# Nanobody substitutions against a Cytophagaceae DUF1214 domain-containing protein

Target sequence: MKTNPKSTKIWAIGLFFLIGVLAYPQDDNTDNEAIETSSETDQVAQWRQILSGTRLNYFHTYRSSTGGFTRVQKLDLCPQGFYNFYGEASFDMSGPKTESGTWSLQARSGSVQLVLTAENGQPGYFQLGMDNKQNILLGNRSYIPAKTGKYGPVCN

Starting nanobody, numbered sequentially along its chain: QVQLQESGGGLVQSGGSLRLSCAASRNISSIFFIGWYRQAPGNQRELVASILGRNLTAYVDSVKGRFTISRDIAENTVYLQMNSLNPEDTAVYYCKGRDISSSLGYDYWGKGTQVTVSS

All structures here are predicted, and each effect comes from comparing modeled interfaces rather than from measurement.

## Step 1: F32D and F33L

F32D and F33L, when placed in the starting design, shift predicted binding unfavorably. In CDR1, Phe32 rests against the target's Lys147, and Phe33 covers its Met130, Gln134, Asn135 and Ile136. Asp32 finds no stable partner, despite a charge that might suit lysine, and Leu33 reaches only Gln134. CDR2 also loses hydrogen bonds to the target's Gln134 and Asp42, and new contacts from the binder's Tyr37 and Leu104 apparently do not compensate.

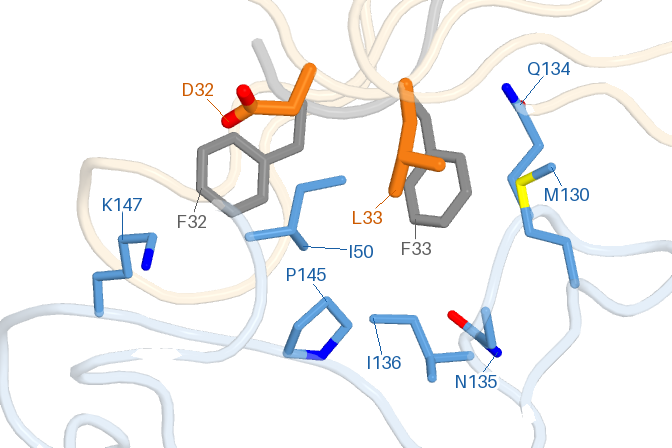
F32D and F33L near Met130, Gln134 and Lys147, with old side chains gray, new ones orange and target residues blue. Dashes in these pictures mark polar contacts in a single prediction; a bond that most other predictions lack is treated as absent in the text.

## Step 2: F33T, S50N and R54H

The variant with F33T, S50N and R54H gives a loss in predicted affinity. Thr33 contacts only the target's Gln134, while in CDR2 Asn50 trades serine's hydrogen bond to Gln134 for contacts with Met130 and Asp131. His54 holds the target's Gln46 but lacks arginine's salt bridge to Asp42. Reduced packing and the missing charge pair may both contribute.

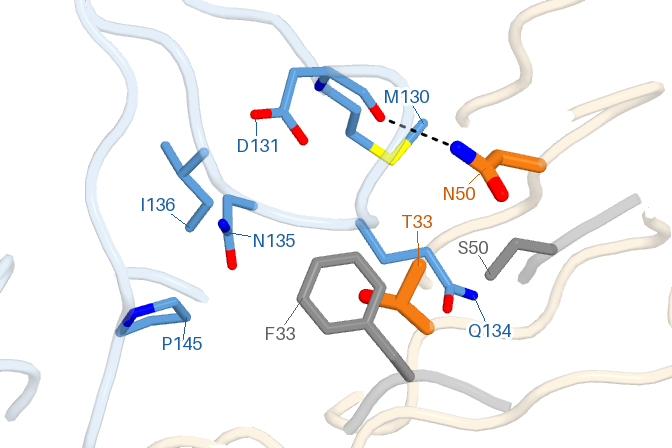
F33T and S50N near the target's Met130, Asp131 and Gln134.

## Step 3: G35W, R98K and S101R

With G35W, R98K and S101R, predicted affinity falls sharply, and the model cannot place the binder reliably. In the parent, CDR1's Gly35 just grazes the target's Gln134, so tryptophan may not fit. In CDR3, Arg98 hydrogen-bonds to the target's Asn135 and the backbone of Lys133 and Gln134, a network lysine could struggle to reproduce. The binder's Ser101 bonds to Thr148 through its backbone.

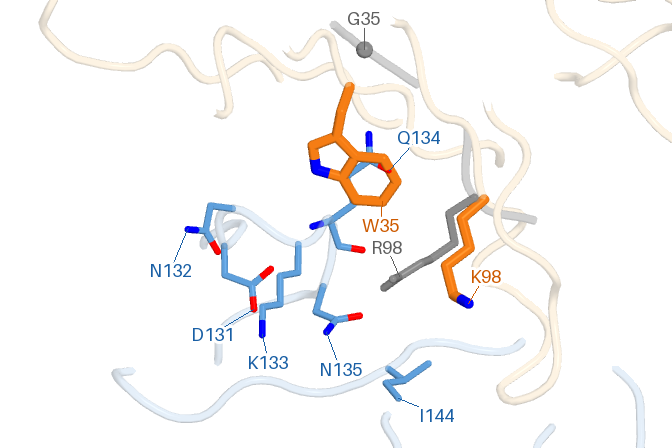
R98K and G35W laid onto the parent's pose, near the target's Lys133, Gln134 and Asn135.

## Step 4: R54Q, N55H and L56Y

Here we model R54Q, N55H and L56Y, which appear to impair binding severely, leaving no trustworthy pose. These CDR2 positions face a target helix: Arg54 and Asn55 engage its Asp42, and Leu56 lies against Gln43, Gln46 and Trp47. Glutamine removes the positive charge, and the two new rings may crowd the helix.

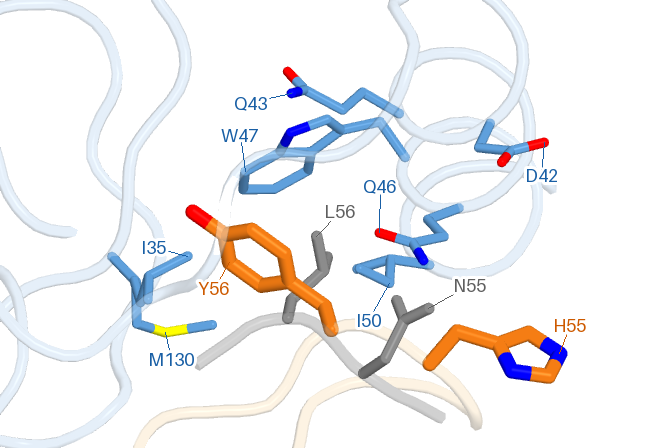
L56Y and N55H near the target's Asp42, Gln46 and Trp47.

## Step 5: F33V and R98N

Placed in the parent, F33V and R98N shift predicted binding strongly for the worse, and the docking becomes uncertain. Both original residues contact the target's Gln134 and Asn135, so shortening them together plausibly loosens packing and hydrogen bonding on the same segment.

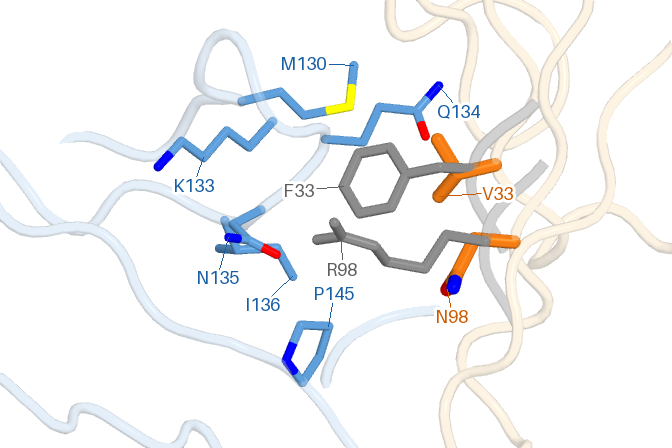
F33V and R98N near the target's Gln134 and Asn135.

## Step 6: F33D and N55G

Combining F33D and N55G brings a large loss in predicted affinity, without a dependable complex to inspect. Aspartate would put a charge beside the target's nonpolar Met130 and Ile136, while glycine gives up the side chain that hydrogen-bonds to its Asp42.

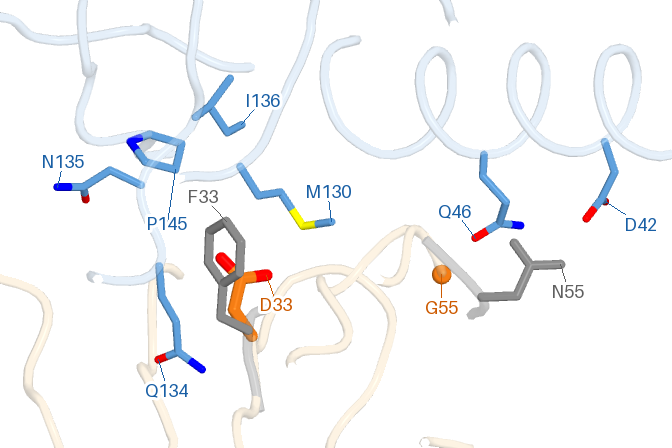
F33D and N55G laid onto the parent's pose, near the target's Asp42, Met130 and Ile136.

## Step 7: F33M, R54K and A58E

The F33M, R54K and A58E variant roughly maintains predicted affinity. Flexible, nonpolar Met33 still lies against the target's Met130 and Gln134. Lys54 keeps the backbone bond to Gln46 but loses the Asp42 salt bridge, while CDR2's Glu58 packs against Met130, which alanine hardly reaches. Gains and losses may cancel, and the starting design remains the parent.

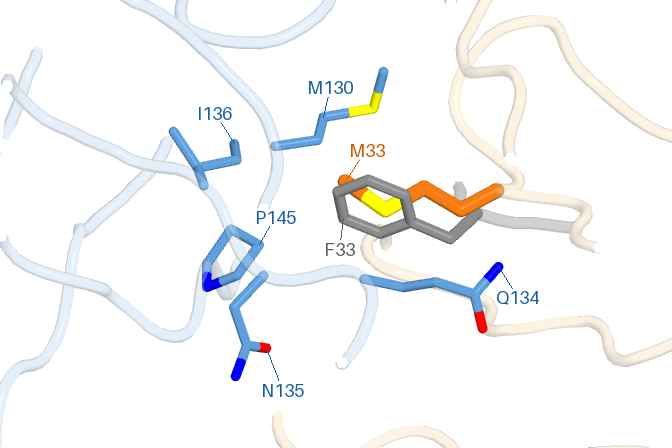
F33M near the target's Met130, Gln134 and Ile136.

## Step 8: F33Y and S50K

Modeling F33Y with S50K suggests badly impaired binding, with no convincing placement. Tyrosine adds a hydroxyl to a ring packed against the target's Met130 and Ile136, and lysine replaces a small hydrogen-bonding partner of its Gln134. Either could overfill the space.

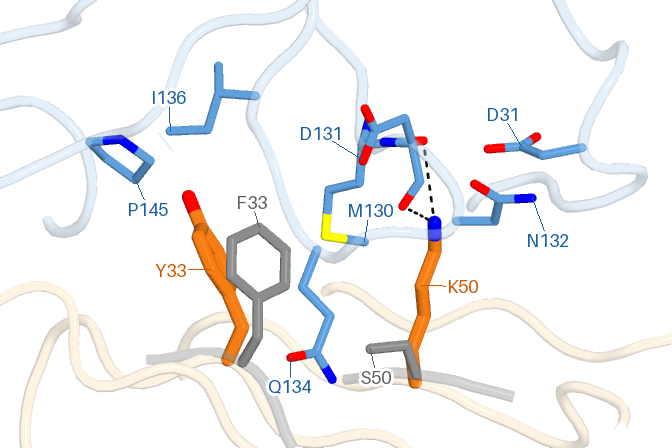
F33Y and S50K near the target's Met130, Gln134 and Ile136.

## Step 9: F33I and L56I

F33I and L56I, introduced into the parent, shift predicted binding favorably, and this variant becomes the new parent. Both positions stay hydrophobic, yet touch less: Ile33 retains only the target's Gln134, and Ile56 keeps Gln46 and Trp47 but releases Gln43. The binder's Ser50 and Leu104 gain packing on Met130 and Ile144, respectively, while its Phe32 leaves Lys147. These contacts do not clearly explain the improvement.

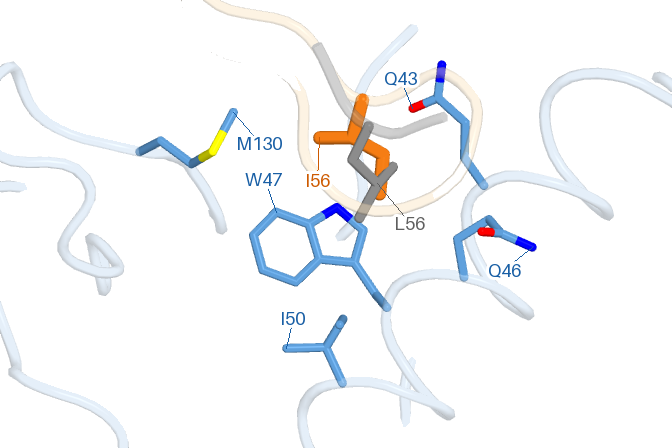
L56I near the target's Gln43, Gln46 and Trp47.

## Step 10: R98N and S101Y

The R98N and S101Y variant shows a steep loss in predicted affinity and cannot be docked with confidence. Asparagine may be too short to replace arginine's hydrogen bond to the target's Asn135. Tyrosine adds bulk where the binder's backbone meets Thr148.

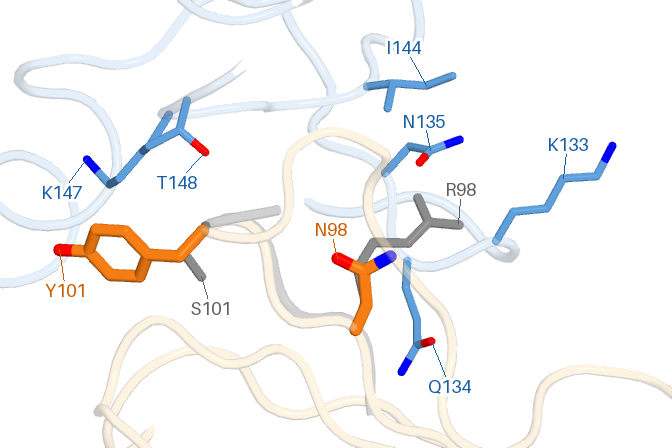
S101Y and R98N near the target's Asn135 and Thr148.

## Step 11: I56Y and L104M

With I56Y and L104M, predicted affinity decreases greatly, and the pose is unresolved. Ile56 sits against the target's Gln46 and Trp47, and CDR3's Leu104 against its Asn57, Ile144 and Tyr151. Tyrosine at 56 also features in step 4, hinting that it is too large, though methionine could disturb the second patch.

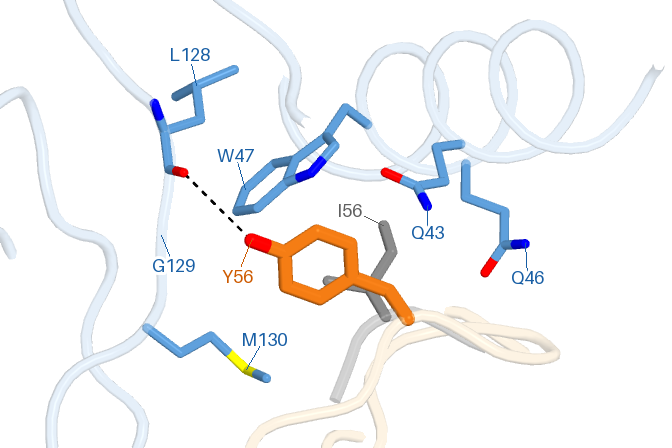
I56Y near the target's Gln46, Trp47 and Met130.

## Step 12: I51F, L52I and K96R

This model carries I51F, L52I and K96R, which appear to weaken binding drastically, leaving its geometry uncertain. In CDR2, Ile51 only brushes the target's Met130, while Leu52 fits against Trp47, Ile50 and Met130. CDR3's Lys96 rests on Gln134. Added bulk at 51 or 96, or altered branching at 52, could spoil that fit.

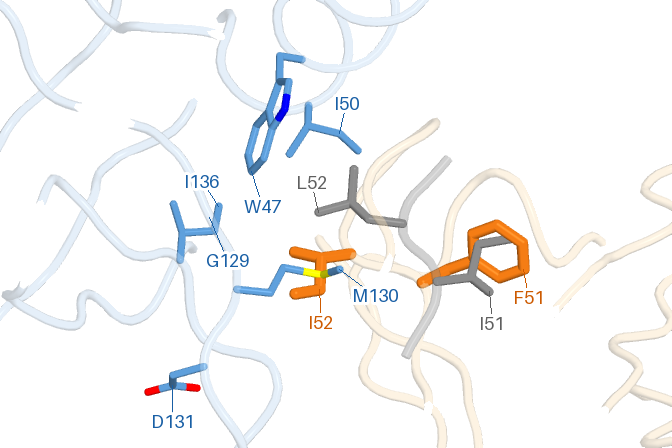
L52I and I51F laid onto the parent's pose, near the target's Trp47, Ile50 and Met130.

## Step 13: G53N and S101T

Added to the parent, G53N and S101T move predicted binding in a favorable direction, and both are carried forward. CDR2's Gly53 scarcely reaches the target's Gln46, whereas Asn53 packs against it and hydrogen-bonds to its backbone and to Gln49. The binder's Asn55 switches from Asp42 to Gln43 and Gln46. Thr101 simply preserves the backbone bond to Thr148, so the richer network on the helix is the likelier explanation, although neither substitution is tested alone.

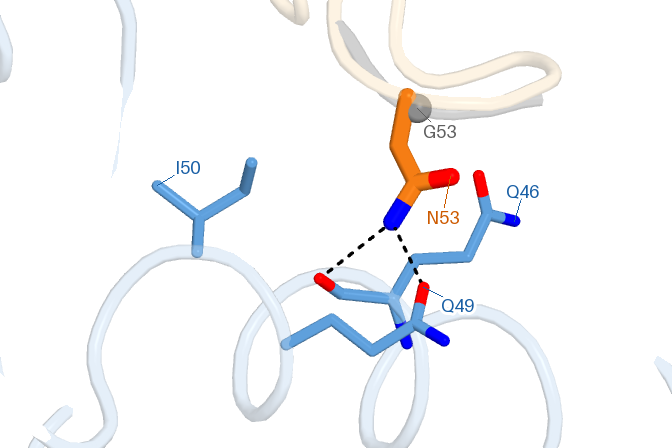
G53N near the target's Gln46, Gln49 and Ile50.

## Step 14: R54K and R98G

Pairing R54K with R98G produces a major loss in predicted affinity and no credible pose. Arg54 pairs with the target's Asp42, and Arg98 hydrogen-bonds to its Asn135 and Gln134 backbone. Since lysine at 54 is tolerated in step 7, albeit in another background, suspicion falls mainly on removing the Arg98 side chain.

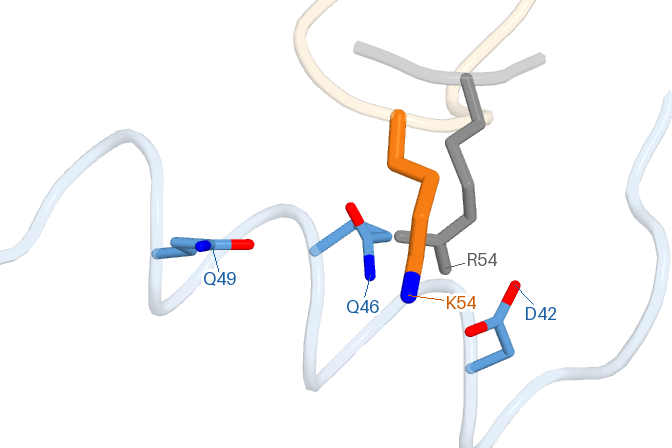
R54K near the target's Asp42 and Gln46.

## Step 15: F32Y, N55S and I100N

The F32Y, N55S and I100N variant's predicted affinity increases, and all three are kept. Phe32 by now packs only on the target's Ile50; Tyr32 adds Ile136, Pro145 and a hydrogen bond to the Gln134 backbone. Ser55 retains the bonds to Gln46 but drops Gln43. CDR3's Asn100 trades packing on Ile50 for Lys147, keeping Pro145 and the backbone pairing with Lys147. Tyrosine's wider reach is a plausible source of the gain, but the contributions cannot be separated.

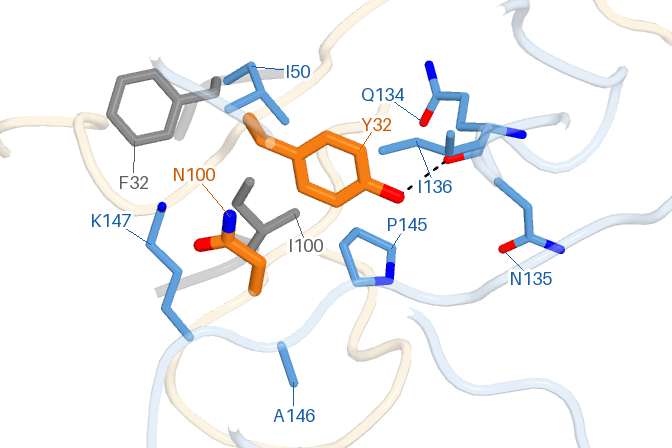
I100N and F32Y near the target's Ile50, Gln134, Pro145 and Lys147.

## What this target wants

The best design comes from step 15 and carries F32Y, F33I, G53N, N55S, L56I, I100N and S101T. It has a confidently modeled interface and far better predicted binding than the start.

Final sequence: QVQLQESGGGLVQSGGSLRLSCAASRNISSIYIIGWYRQAPGNQRELVASILNRSITAYVDSVKGRFTISRDIAENTVYLQMNSLNPEDTAVYYCKGRDNTSSLGYDYWGKGTQVTVSS

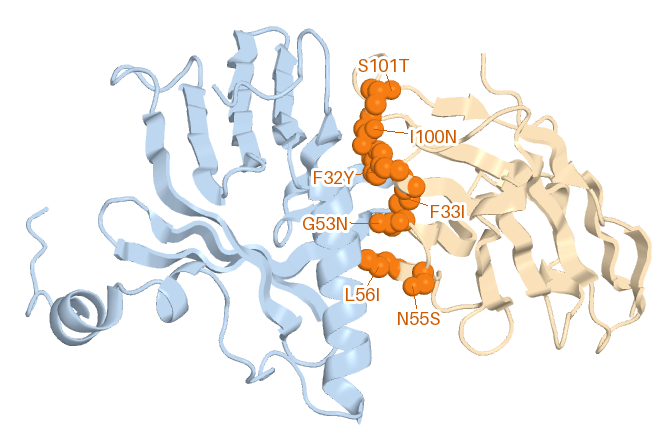
The final complex, with the target pale blue, the binder pale orange and side chains that differ from the start as orange spheres.

Against the target's helix, the predictions favor a CDR2 with aliphatic Leu52 and Ile56 on Trp47, small polar Asn53 and Ser55 bonding to Gln46, and Arg54 pairing with Asp42, although that salt bridge seems negotiable.

Around the target's Met130 to Ile136, they favor a hydroxyl-bearing ring at binder position 32, a nonpolar residue such as isoleucine at 33, and a small serine at 50, with framework Tyr37 and Leu47 meeting Asn132. In CDR3, they favor long, basic Lys96 and Arg98 on that same segment, modest side chains at 100 and 101, whose backbones bond to the target's Lys147 and Thr148, and leucine at 104 against Ile144.

Above all, the predictions argue against replacing Arg98, since every variant that does so fares far worse. They also discourage aspartate at 32 or 33, tyrosine at 56, and bulky residues at 35, 50 or 101. Because substitutions always come in groups, each of these preferences is an inference.